# Shaping an antibody against an OmpA family protein

The target is an OmpA family protein from Cytophagales, and the sequence used here may be a single domain of it. The binding site spreads over helical surfaces and adjoining loops, mixing charged, polar and hydrophobic side chains. The binder is an antibody Fv, made of a heavy and a light variable domain.

Target sequence: MLGRATEEPQTVNRRVLLRKVAIGEVSALRHVFFDFGKATLQEASFEELNMMVTMMKQNQTMQVEIGGHTDDVGSDTFNKKLSQQRADAVRAYLTNNGITGRRIKSIGYGEERPIVSNDDESGGREINRRVEFKVIAK

Starting antibody: VH: QVQLQQSGAELVKPGASVKISCKASGVSTDFFGINWVKQRPGKGLEWIGQIFPHDGSTNYNGKFKGKATLTADKSSSTAYMQLSSLSSEDSAVYFCARPPAFVEEDSGYYWGQGTSVTVSS VL: DIQMTQTTSSLSASLGDRVTISCRASQDIYNELNWYQQKPDGTVKLLIYYGSKLHSGVPSRFSGSGSGTDYSLTISNLEQEDIATYFCQQDDGTSWTFGGGTKLEIK

The two are predicted to dock like this:
């Protein structure tokens, strides 16, 4: 059975997002959600994204990469485009909240970087459908 | 649809203050910063400043420091601009606007309809 | 401070024409540039963001291009409804700067 809770967390843990993140360390944005097949951010995403805004405002020289990822459903071309659009939407959220856009690189990886097998019965496709951030400079 | 609705036209005397409102509908103002823009008759667009309702922070064009004060009320999704010590040079249309967003299929307006302020003795 | 320059303040063209409106930044702005249309009634609409991305609902006859300090808005197959003033705008997340505007008229 899945090792994760079956329900969406109701609150974002501020301490997890505010801890120091090393250059090159990749972290998942676990509570960033999109409409199915779209790059439209759901309002449930805003709490975690606002914590990321706060972190970047407190660390004014920090630069990040936002990486979009899909599962293996759909064509490679479609998934590359969708993941890019999703990464761009997160970037736009950050800039719309006062983070200089040059501090944010947004890259869609499509399905090319799974972290578990898409066929994994413990929800491999769901785990691969994610947005990540990586600190690329401090 | 995200829309910005501004308060109505103002006719005011020199030396007075005026407060213009900008109400966002469709999404919370936590989603984006609210920018304010001045346009005098027949002239271009001048950025006044911005407010980020999420944390209450502001950035101002230095030309408008002391003239404009930006505030926001998250509970009502409304941003405000107060203009103080009004003179004839403050007569203009004032817009609120949000930055572009990756909210796909949102064909709403990113700019309010504008608020005319006329300073007359 | 970044300066945005639209050297052409007014442009006349015929229906069906292709027109190009230019915008130059005083320094590299890394595609953080938007294009807006202001109709004669004062209504302002976003056309292009991030240098070249077409906003949802904007006709495909509008396109943006450029990089670094030089950016352009192209309107192909000009229509009567395109009578407006066009502004470029730099947005770096912490401030906005507008170009002076280019008024487009149909002759």
């Amino acid at each position: 059975m899945l090792g994760r809770a079956t329900e969406e967390p109701q609150t974002v843990n501020r301490r997890v997002l505010l801890r120091k993140v090393a250059i090159g360390e990749v972290s998942a944005l676990r509570h960033v959600f999109f409409d199915f097949g779209k790059a439209t951010l759901q309002e449930a995403s805003f709490e975690e994204l606002n914590m990321m805004v706060t972190m970047m405002k407190q660390n004014q020289t920090m630069q990040v990469e936002i990486g979009g990822h899909t599962d293996d459903v759909g064509s490679d071309t479609f998934n590359k485009k969708l993941s890019q659009q999703r990464a761009d939407a997160v970037r736009a959220y950050l800039t719309n909240n006062g983070i200089t856009g040059r501090r944010i690189k947004s890259i869609g990886y499509g399905e090319e970087r799974p972290i578990v097998s898409n066929d994994d019965e413990s929800g491999g496709r769901e785990i691969n459908r994610r947005v990540e951030f990586k600190v690329i400079a401090k | 649809q995200v829309q910005l609705q501004q308060s109505g036209a103002e006719l005011v005397k020199p030396g007075a203050s005026v407060k213009i409102s900008c109400k966002a509908s469709g999404v919370s103002t936590d989603f984006f910063g609210i920018n304010w823009v001045k346009q005098r008759p027949g002239k271009g667009l001048e950025w006044i400043g911005q407010i980020f309702p999420h944390d209450g922070s502001t950035n101002y064009n230095g030309k408008f420091k002391g003239k404009a004060t930006l505030t926001a009320d998250k509970s009502s999704s409304t941003a405000y601009m107060q203009l103080s010590s009004l003179s004839s040079e403050d007569s203009a249309v004032y817009f609120c606007a949000r930055p572009p967003a990756f909210v796909e299929e949102d064909s709403g307006y990113y700019w309010g309809q504008g608020t005319s302020v006329t300073v007359s003795s | 401070d970044i300066q945005m320059t639209q050297t052409t303040s007014s442009l006349s063209a015929s229906l069906g024409d292709r027109v190009t409106i230019s915008c130059r930044a005083s320094q590299d702005i890394y595609n953080e540039l938007n294009w807006y249309q202001q109709k004669p009634d004062g209504t302002v609409k976003l056309l292009i963001y991030y240098g070249s991305k077409l906003h949802s609902g904007v006709p495909s006859r509008f396109s943006g291009s450029g990089s670094g300090t030089d950016y352009s808005l192209t309107i192909s197959n000009l229509e009567q409804e395109d009578i407006a003033t066009y502004f470029c705008q730099q947005d770096d997340g912490t401030s906005w700067t507008f170009g002076g505007g280019t008024k487009l008229e149909i002759k």

Every structure and outcome below is a computed prediction, with no experimental test behind it.

Antibody residues carry H: or L: for the heavy or light chain, and target residues have no prefix. Numbering runs sequentially along each chain and follows no antibody scheme. Each variant makes one substitution in the reference, the best design so far, and is compared with it.

## Around Asn96, Arg91 and Thr54

What happens when H:Pro99, a CDR-H3 residue resting against Asn96, becomes Gly? The calculation disfavors the variant. Glycine keeps no lasting contact with the target, although neighboring H:Pro100 now packs against Asn96. Proline offers both a small nonpolar surface and a constrained backbone, and losing these probably costs more than the neighbor makes up. The starting design remains the reference.

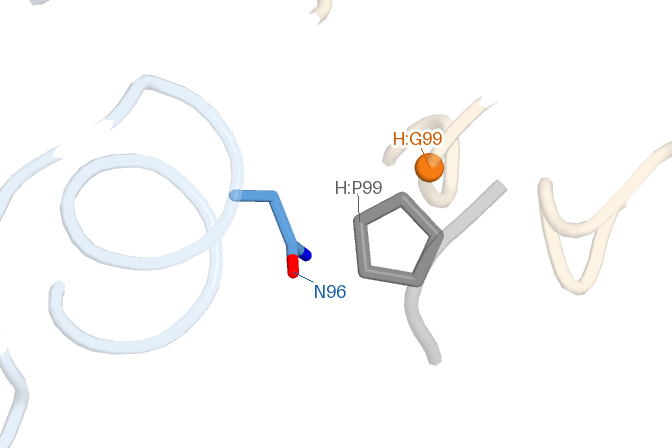
H:Pro99 to Gly beside Asn96, with the old side chain in gray, the new residue in orange and the target in blue. In every panel, a dashed line is a polar contact in that particular model; some don't hold up in repeat predictions, and the text doesn't count them.

How about L:Tyr50 to Ala, which removes a CDR-L2 ring that only grazes Arg91? The substitution is predicted to be harmless, though it brings no gain and is not kept. Alanine makes no steady contact, so the ring seems to contribute little in this pose.

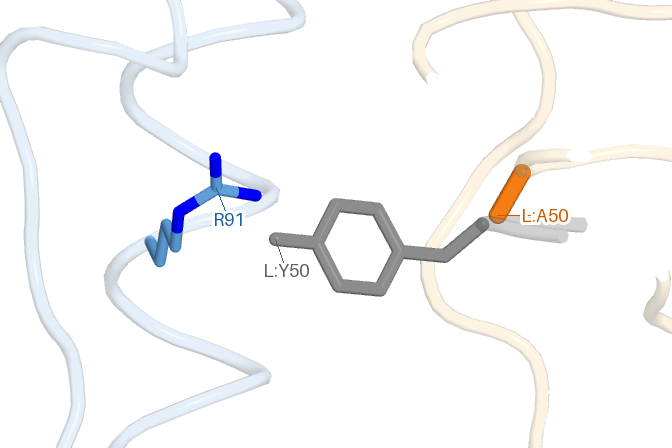
L:Tyr50 to Ala, shown with Arg91.

In CDR-H2, H:His54 just brushes Thr54. What does H:His54 to Asn do? The modelled interface is about as good as before. Asparagine has no stable partner on the target, while across the site L:Asp92 gains a backbone hydrogen bond to Thr100. Such a light touch is apparently easy to give up, and the reference is unchanged.

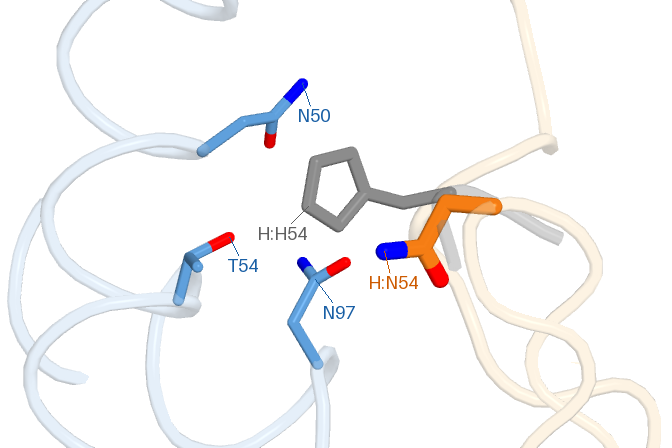
H:His54 to Asn, with Asn50, Thr54 and Asn97 of the target.

## CDR-L3 and the loop around Gly98

L:Gly93 lies lightly against Thr95, Gly98 and Ile99. How does L:Gly93 to Thr fare? The calculation strongly disfavors it, and no longer places the antibody on the target with any confidence. That leaves no new contacts to interpret. A branched side chain may not fit so close to the target, or the loop may need a backbone shape that glycine adopts easily. A faint contact does not always mean spare room.

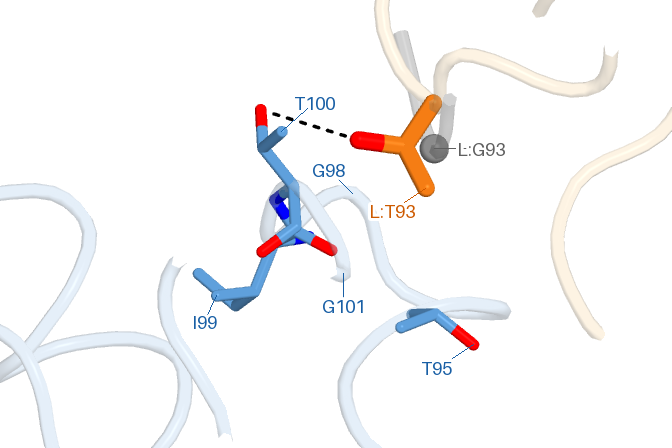
L:Gly93 to Thr, with Thr95 and the stretch from Gly98 to Gly101.

Next door, L:Thr94 skims Gly98 and Thr100. What comes of L:Thr94 to Tyr? The modelled interface deteriorates. Tyrosine does form a hydrogen bond to Arg103, and H:His54 now packs against Asn97 and hydrogen bonds to it. These gains do not explain the result, though the large ring may be awkward to accommodate. Neither CDR-L3 substitution is carried forward.

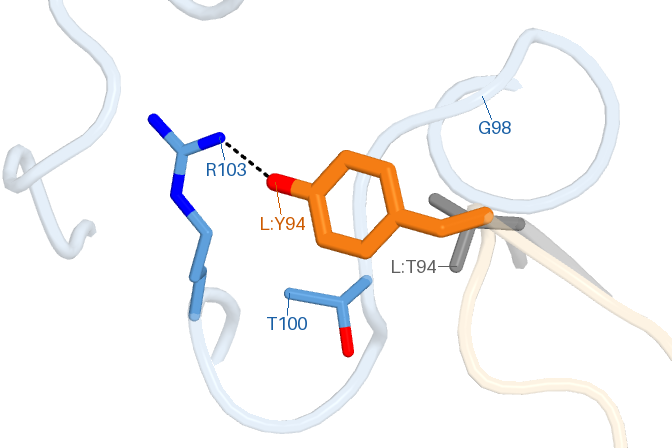
L:Thr94 to Tyr, shown with Gly98, Thr100 and Arg103.

## Along CDR-H3

H:Glu105 has no consistent contact with the target. Does H:Glu105 to Pro make a difference? The calculation sees essentially none. Proline comes just within reach of Thr40, and the loop appears to tolerate both the lost charge and the stiffer backbone. With nothing gained, glutamate stays.

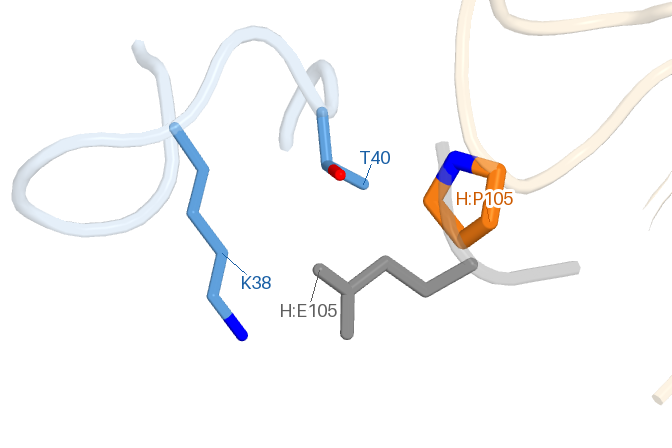
H:Glu105 to Pro near Lys38 and Thr40.

What about adding a hydroxyl with H:Ala101 to Ser, where alanine has only a glancing contact with Asn96? This variant is favored by the calculation and becomes the reference. Serine packs against Phe46 and H:Phe32 gains packing on Asn97, while H:Phe102 lets go of Ala89. No hydrogen bond from the new hydroxyl appears, so the benefit probably comes from the way the loops settle against the target.

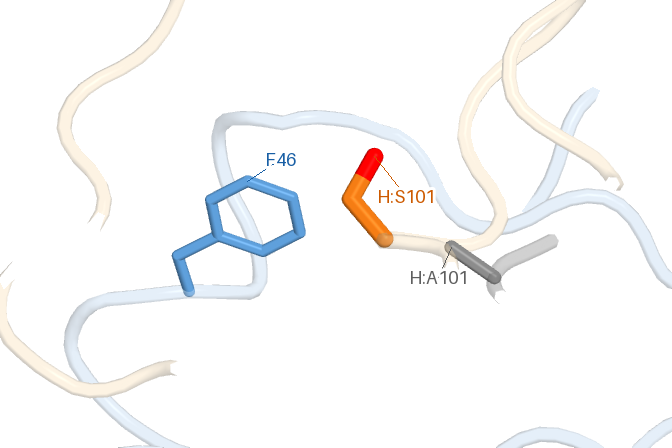
H:Ala101 to Ser beside Phe46, with the old binder superimposed on the new pose.

H:Glu104 has mixed surroundings, forming a salt bridge with Lys38 while sitting near the like charge of Asp35. What if the charge is reversed, with H:Glu104 to Lys? The substitution is predicted to be harmful and is dropped. Lysine makes only marginal contact with Thr40 and Leu41, and H:Phe32 loses its packing on Asn97. It finds no salt bridge with Asp35 to replace the old one, and a positive charge may be unwelcome near Lys38.

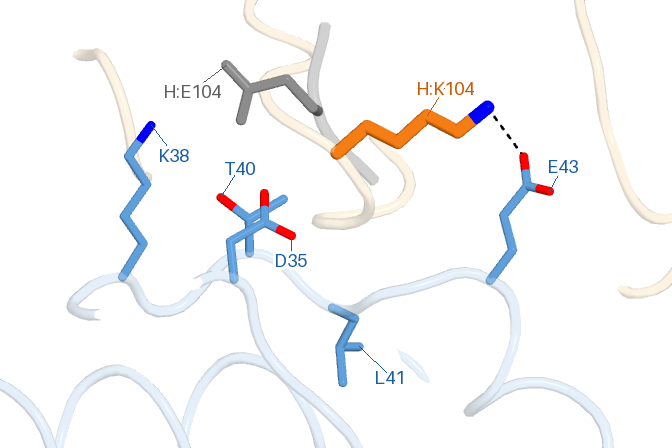
H:Glu104 to Lys, with Asp35, Lys38, Thr40, Leu41 and Glu43.

## The flanking loops: CDR-H1, CDR-H2 and CDR-L3

H:Ser28, in CDR-H1, makes no lasting contact with the target. What does H:Ser28 to Phe bring? The calculation disfavors it, so serine is retained. Phenylalanine does not engage the target either, and the contacts offer no explanation. An exposed hydrophobic ring might disturb the loop, but that is a guess.

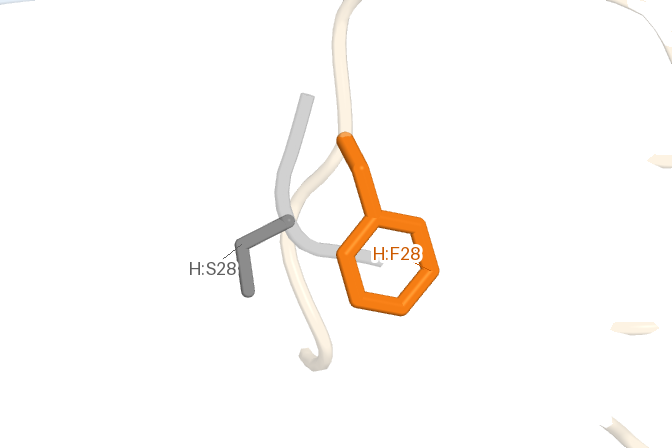
H:Ser28 to Phe, with no target residue near enough to be drawn.

The ring of H:Phe52 in CDR-H2 lies on Asn97 and Gly98. How does H:Phe52 to Leu compare? The modelled interface deteriorates, and the reference stands. Leucine only brushes Lys57, Asn97 and Gly98. Glycine leaves the target's backbone exposed, and a flat ring probably covers that surface better than a branched side chain, even a hydrophobic one.

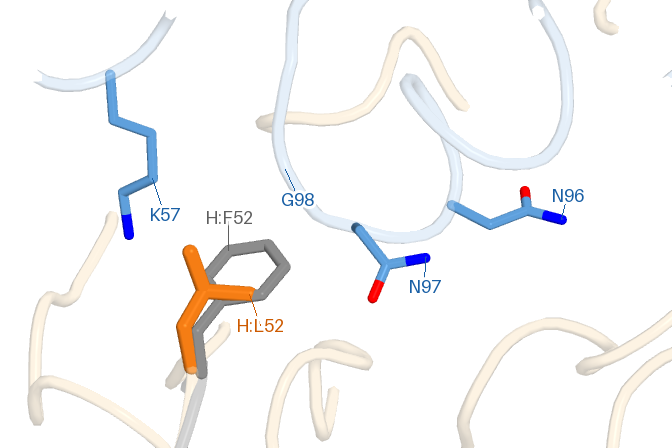
H:Phe52 to Leu, shown with Lys57, Asn96, Asn97 and Gly98.

Back in CDR-H1, H:Phe31 packs against the helical residues Asn50 and Val53. What follows from H:Phe31 to Ile? This substitution is predicted to be harmful and is not adopted. Isoleucine keeps Asn50 and reaches Tyr93 and Asn97, but gives up Val53. Its neighbor H:Phe32 loses both its packing and its backbone hydrogen bond with Asn97. The ring at position 31 may therefore help to position the next residue as well as making contacts of its own.

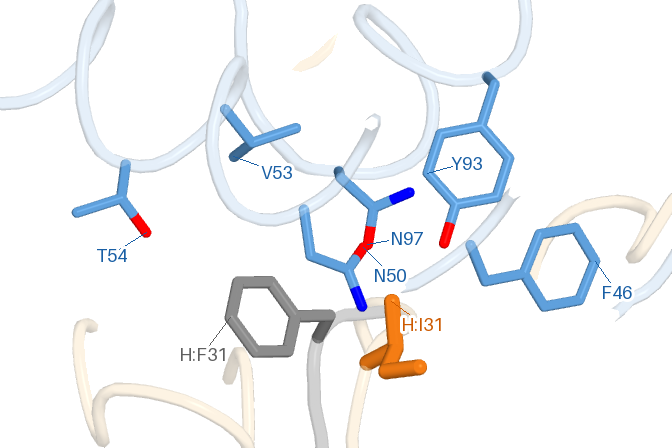
H:Phe31 to Ile among Phe46, Asn50, Val53, Thr54, Tyr93 and Asn97.

In CDR-L3, L:Asp92 forms a salt bridge with Arg102 and a backbone-to-backbone hydrogen bond with Gly101. What is the effect of L:Asp92 to Leu, similar in shape but uncharged? The calculation strongly disfavors the variant and finds no reliable bound arrangement, so aspartate stays. Leucine cannot pair with arginine, and putting a hydrophobic group in this polar spot plausibly unsettles the backbone contact too.

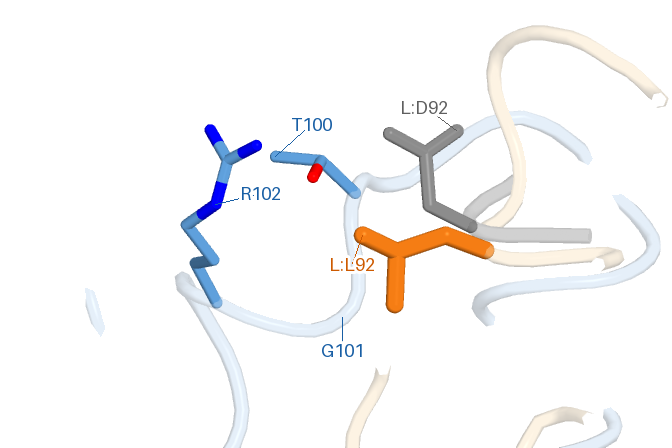
L:Asp92 to Leu, with Thr100, Gly101 and Arg102.

## CDR-H3 and CDR-H1

H:Val103 rests against Glu43 and Phe46. What does one more carbon do, in H:Val103 to Ile? The modelled interface improves, and this variant takes over as the reference, keeping H:Ser101. Isoleucine packs on Phe46 and no longer on Glu43. The larger side chain may suit the aromatic surface better, although the contacts alone do not establish why it helps.

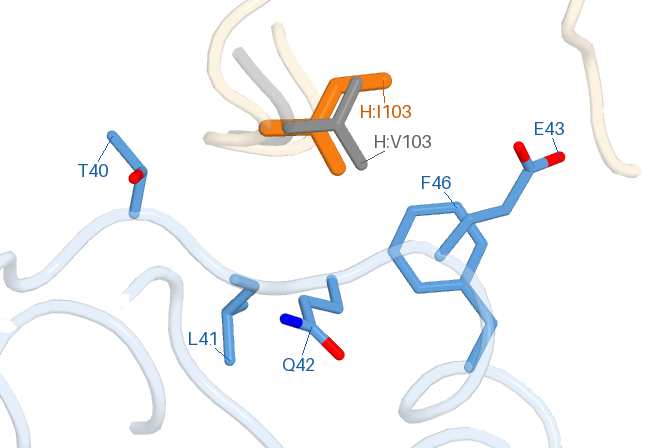
H:Val103 to Ile, with Phe46 and the stretch from Thr40 to Glu43.

H:Pro99 still packs against Asn96. How does a polar replacement, H:Pro99 to Asn, turn out? It is predicted to be very harmful and is discarded. Asparagine hydrogen bonds to the backbone of Asn96, H:His54 packs on Asn50, and H:Ser57 hydrogen bonds to Lys57. However, H:Phe32 loses its packing and hydrogen bond with Asn97, and L:Tyr30 comes away from Arg91. Together with the glycine variant, this suggests that proline's ring and rigidity support the pose in a way that new hydrogen bonds cannot replace.

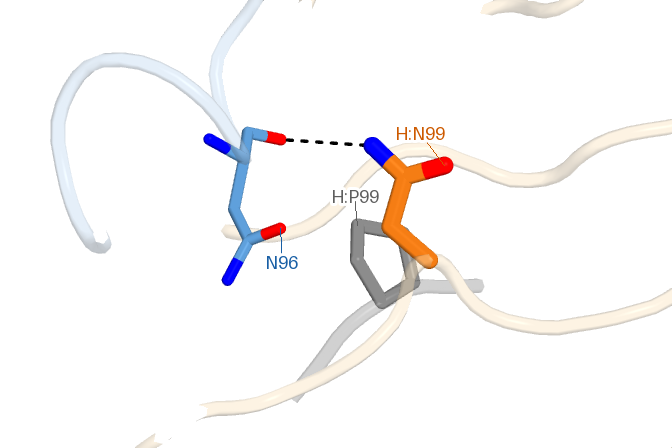
H:Pro99 to Asn beside Asn96.

H:Ser28 still has no steady partner on the target. What does H:Ser28 to Phe do now that the reference carries H:Ile103? The calculation again disfavors it, and serine remains. The ring still makes no lasting contact, and this time H:Glu104 loses its salt bridge with Lys38. That loss does not occur in the earlier variant, so it cannot account for both results.

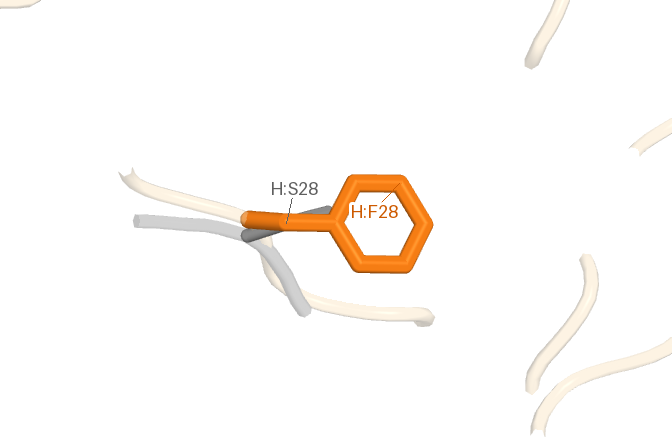
H:Ser28 to Phe in the H:Ile103 background, with no target residue close enough to show.

H:Phe102 packs against Ala92, and its backbone hydrogen bonds to that of Leu41. What happens with H:Phe102 to Asn, a smaller and polar side chain? The substitution is predicted to be helpful and gives the new reference. Asparagine packs against Thr40 and Leu41 and hydrogen bonds to the Leu41 backbone. H:Ile103 moves from Phe46 to Ala89 and Ala92, while H:Glu104 packs on Ala39, leaving both Lys38 and Asp35. The likely benefit is a better division of labor, with a polar residue facing the loop backbone and a hydrophobic one covering the helical alanines.

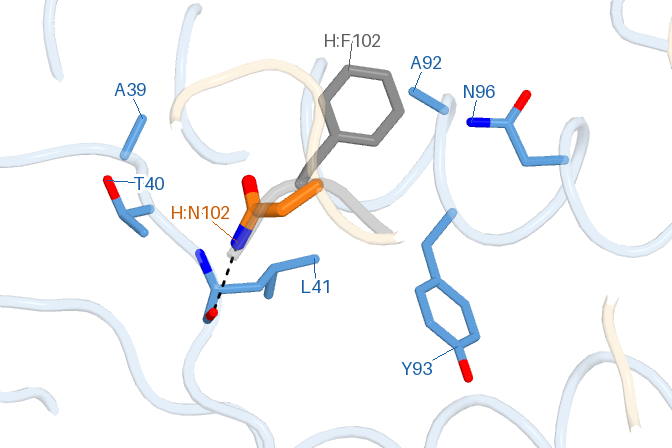
H:Phe102 to Asn, with Ala39, Thr40, Leu41, Ala92, Tyr93 and Asn96.

## The complex as a whole

The best design overall combines H:Ala101 to Ser, H:Phe102 to Asn and H:Val103 to Ile, all in CDR-H3. The calculation favors it over the starting antibody by a wide margin and models its interface with confidence.

Final antibody: VH: QVQLQQSGAELVKPGASVKISCKASGVSTDFFGINWVKQRPGKGLEWIGQIFPHDGSTNYNGKFKGKATLTADKSSSTAYMQLSSLSSEDSAVYFCARPPSNIEEDSGYYWGQGTSVTVSS VL: DIQMTQTTSSLSASLGDRVTISCRASQDIYNELNWYQQKPDGTVKLLIYYGSKLHSGVPSRFSGSGSGTDYSLTISNLEQEDIATYFCQQDDGTSWTFGGGTKLEIK

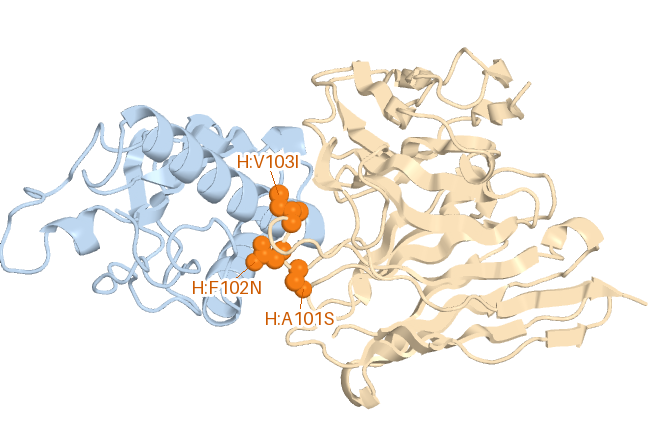
The whole final complex, with the target in pale blue, the binder in pale orange and the side chains that differ from the start as orange spheres.

## What this target wants from a binder

The predictions favor a firm hold around Asn96, Asn97 and Gly98. H:Pro99 packs against Asn96 and the H:Pro100 backbone hydrogen bonds to it, while the rings of H:Phe32 and H:Phe52 cover Asn97 and its neighbors. Aromatic H:Phe31 extends this surface to Asn50 and Val53.

Further along CDR-H3, they favor a small serine at H:101 against Phe46, a polar asparagine at H:102 by the Leu41 backbone, and a hydrophobic isoleucine at H:103 over Ala89 and Ala92.

Acidic side chains meet the target's basic ones. H:Asp55 pairs with Lys57 and L:Glu32 with Arg91, though neither is varied here. The calculation also strongly prefers aspartate to leucine at L:92, even though its salt bridge with Arg102 is not among the final contacts.

The predictions argue against replacing H:Pro99 or L:Gly93, trading the rings at H:31 and H:52 for branched side chains, placing lysine at H:104, or adding aromatic bulk at H:28 or L:94. H:54, H:105 and L:50 tolerate the substitutions tried, without benefit. A new hydrogen bond is not enough on its own: what the calculation seems to reward is a side chain that suits its patch and lets the rest of the interface sit well.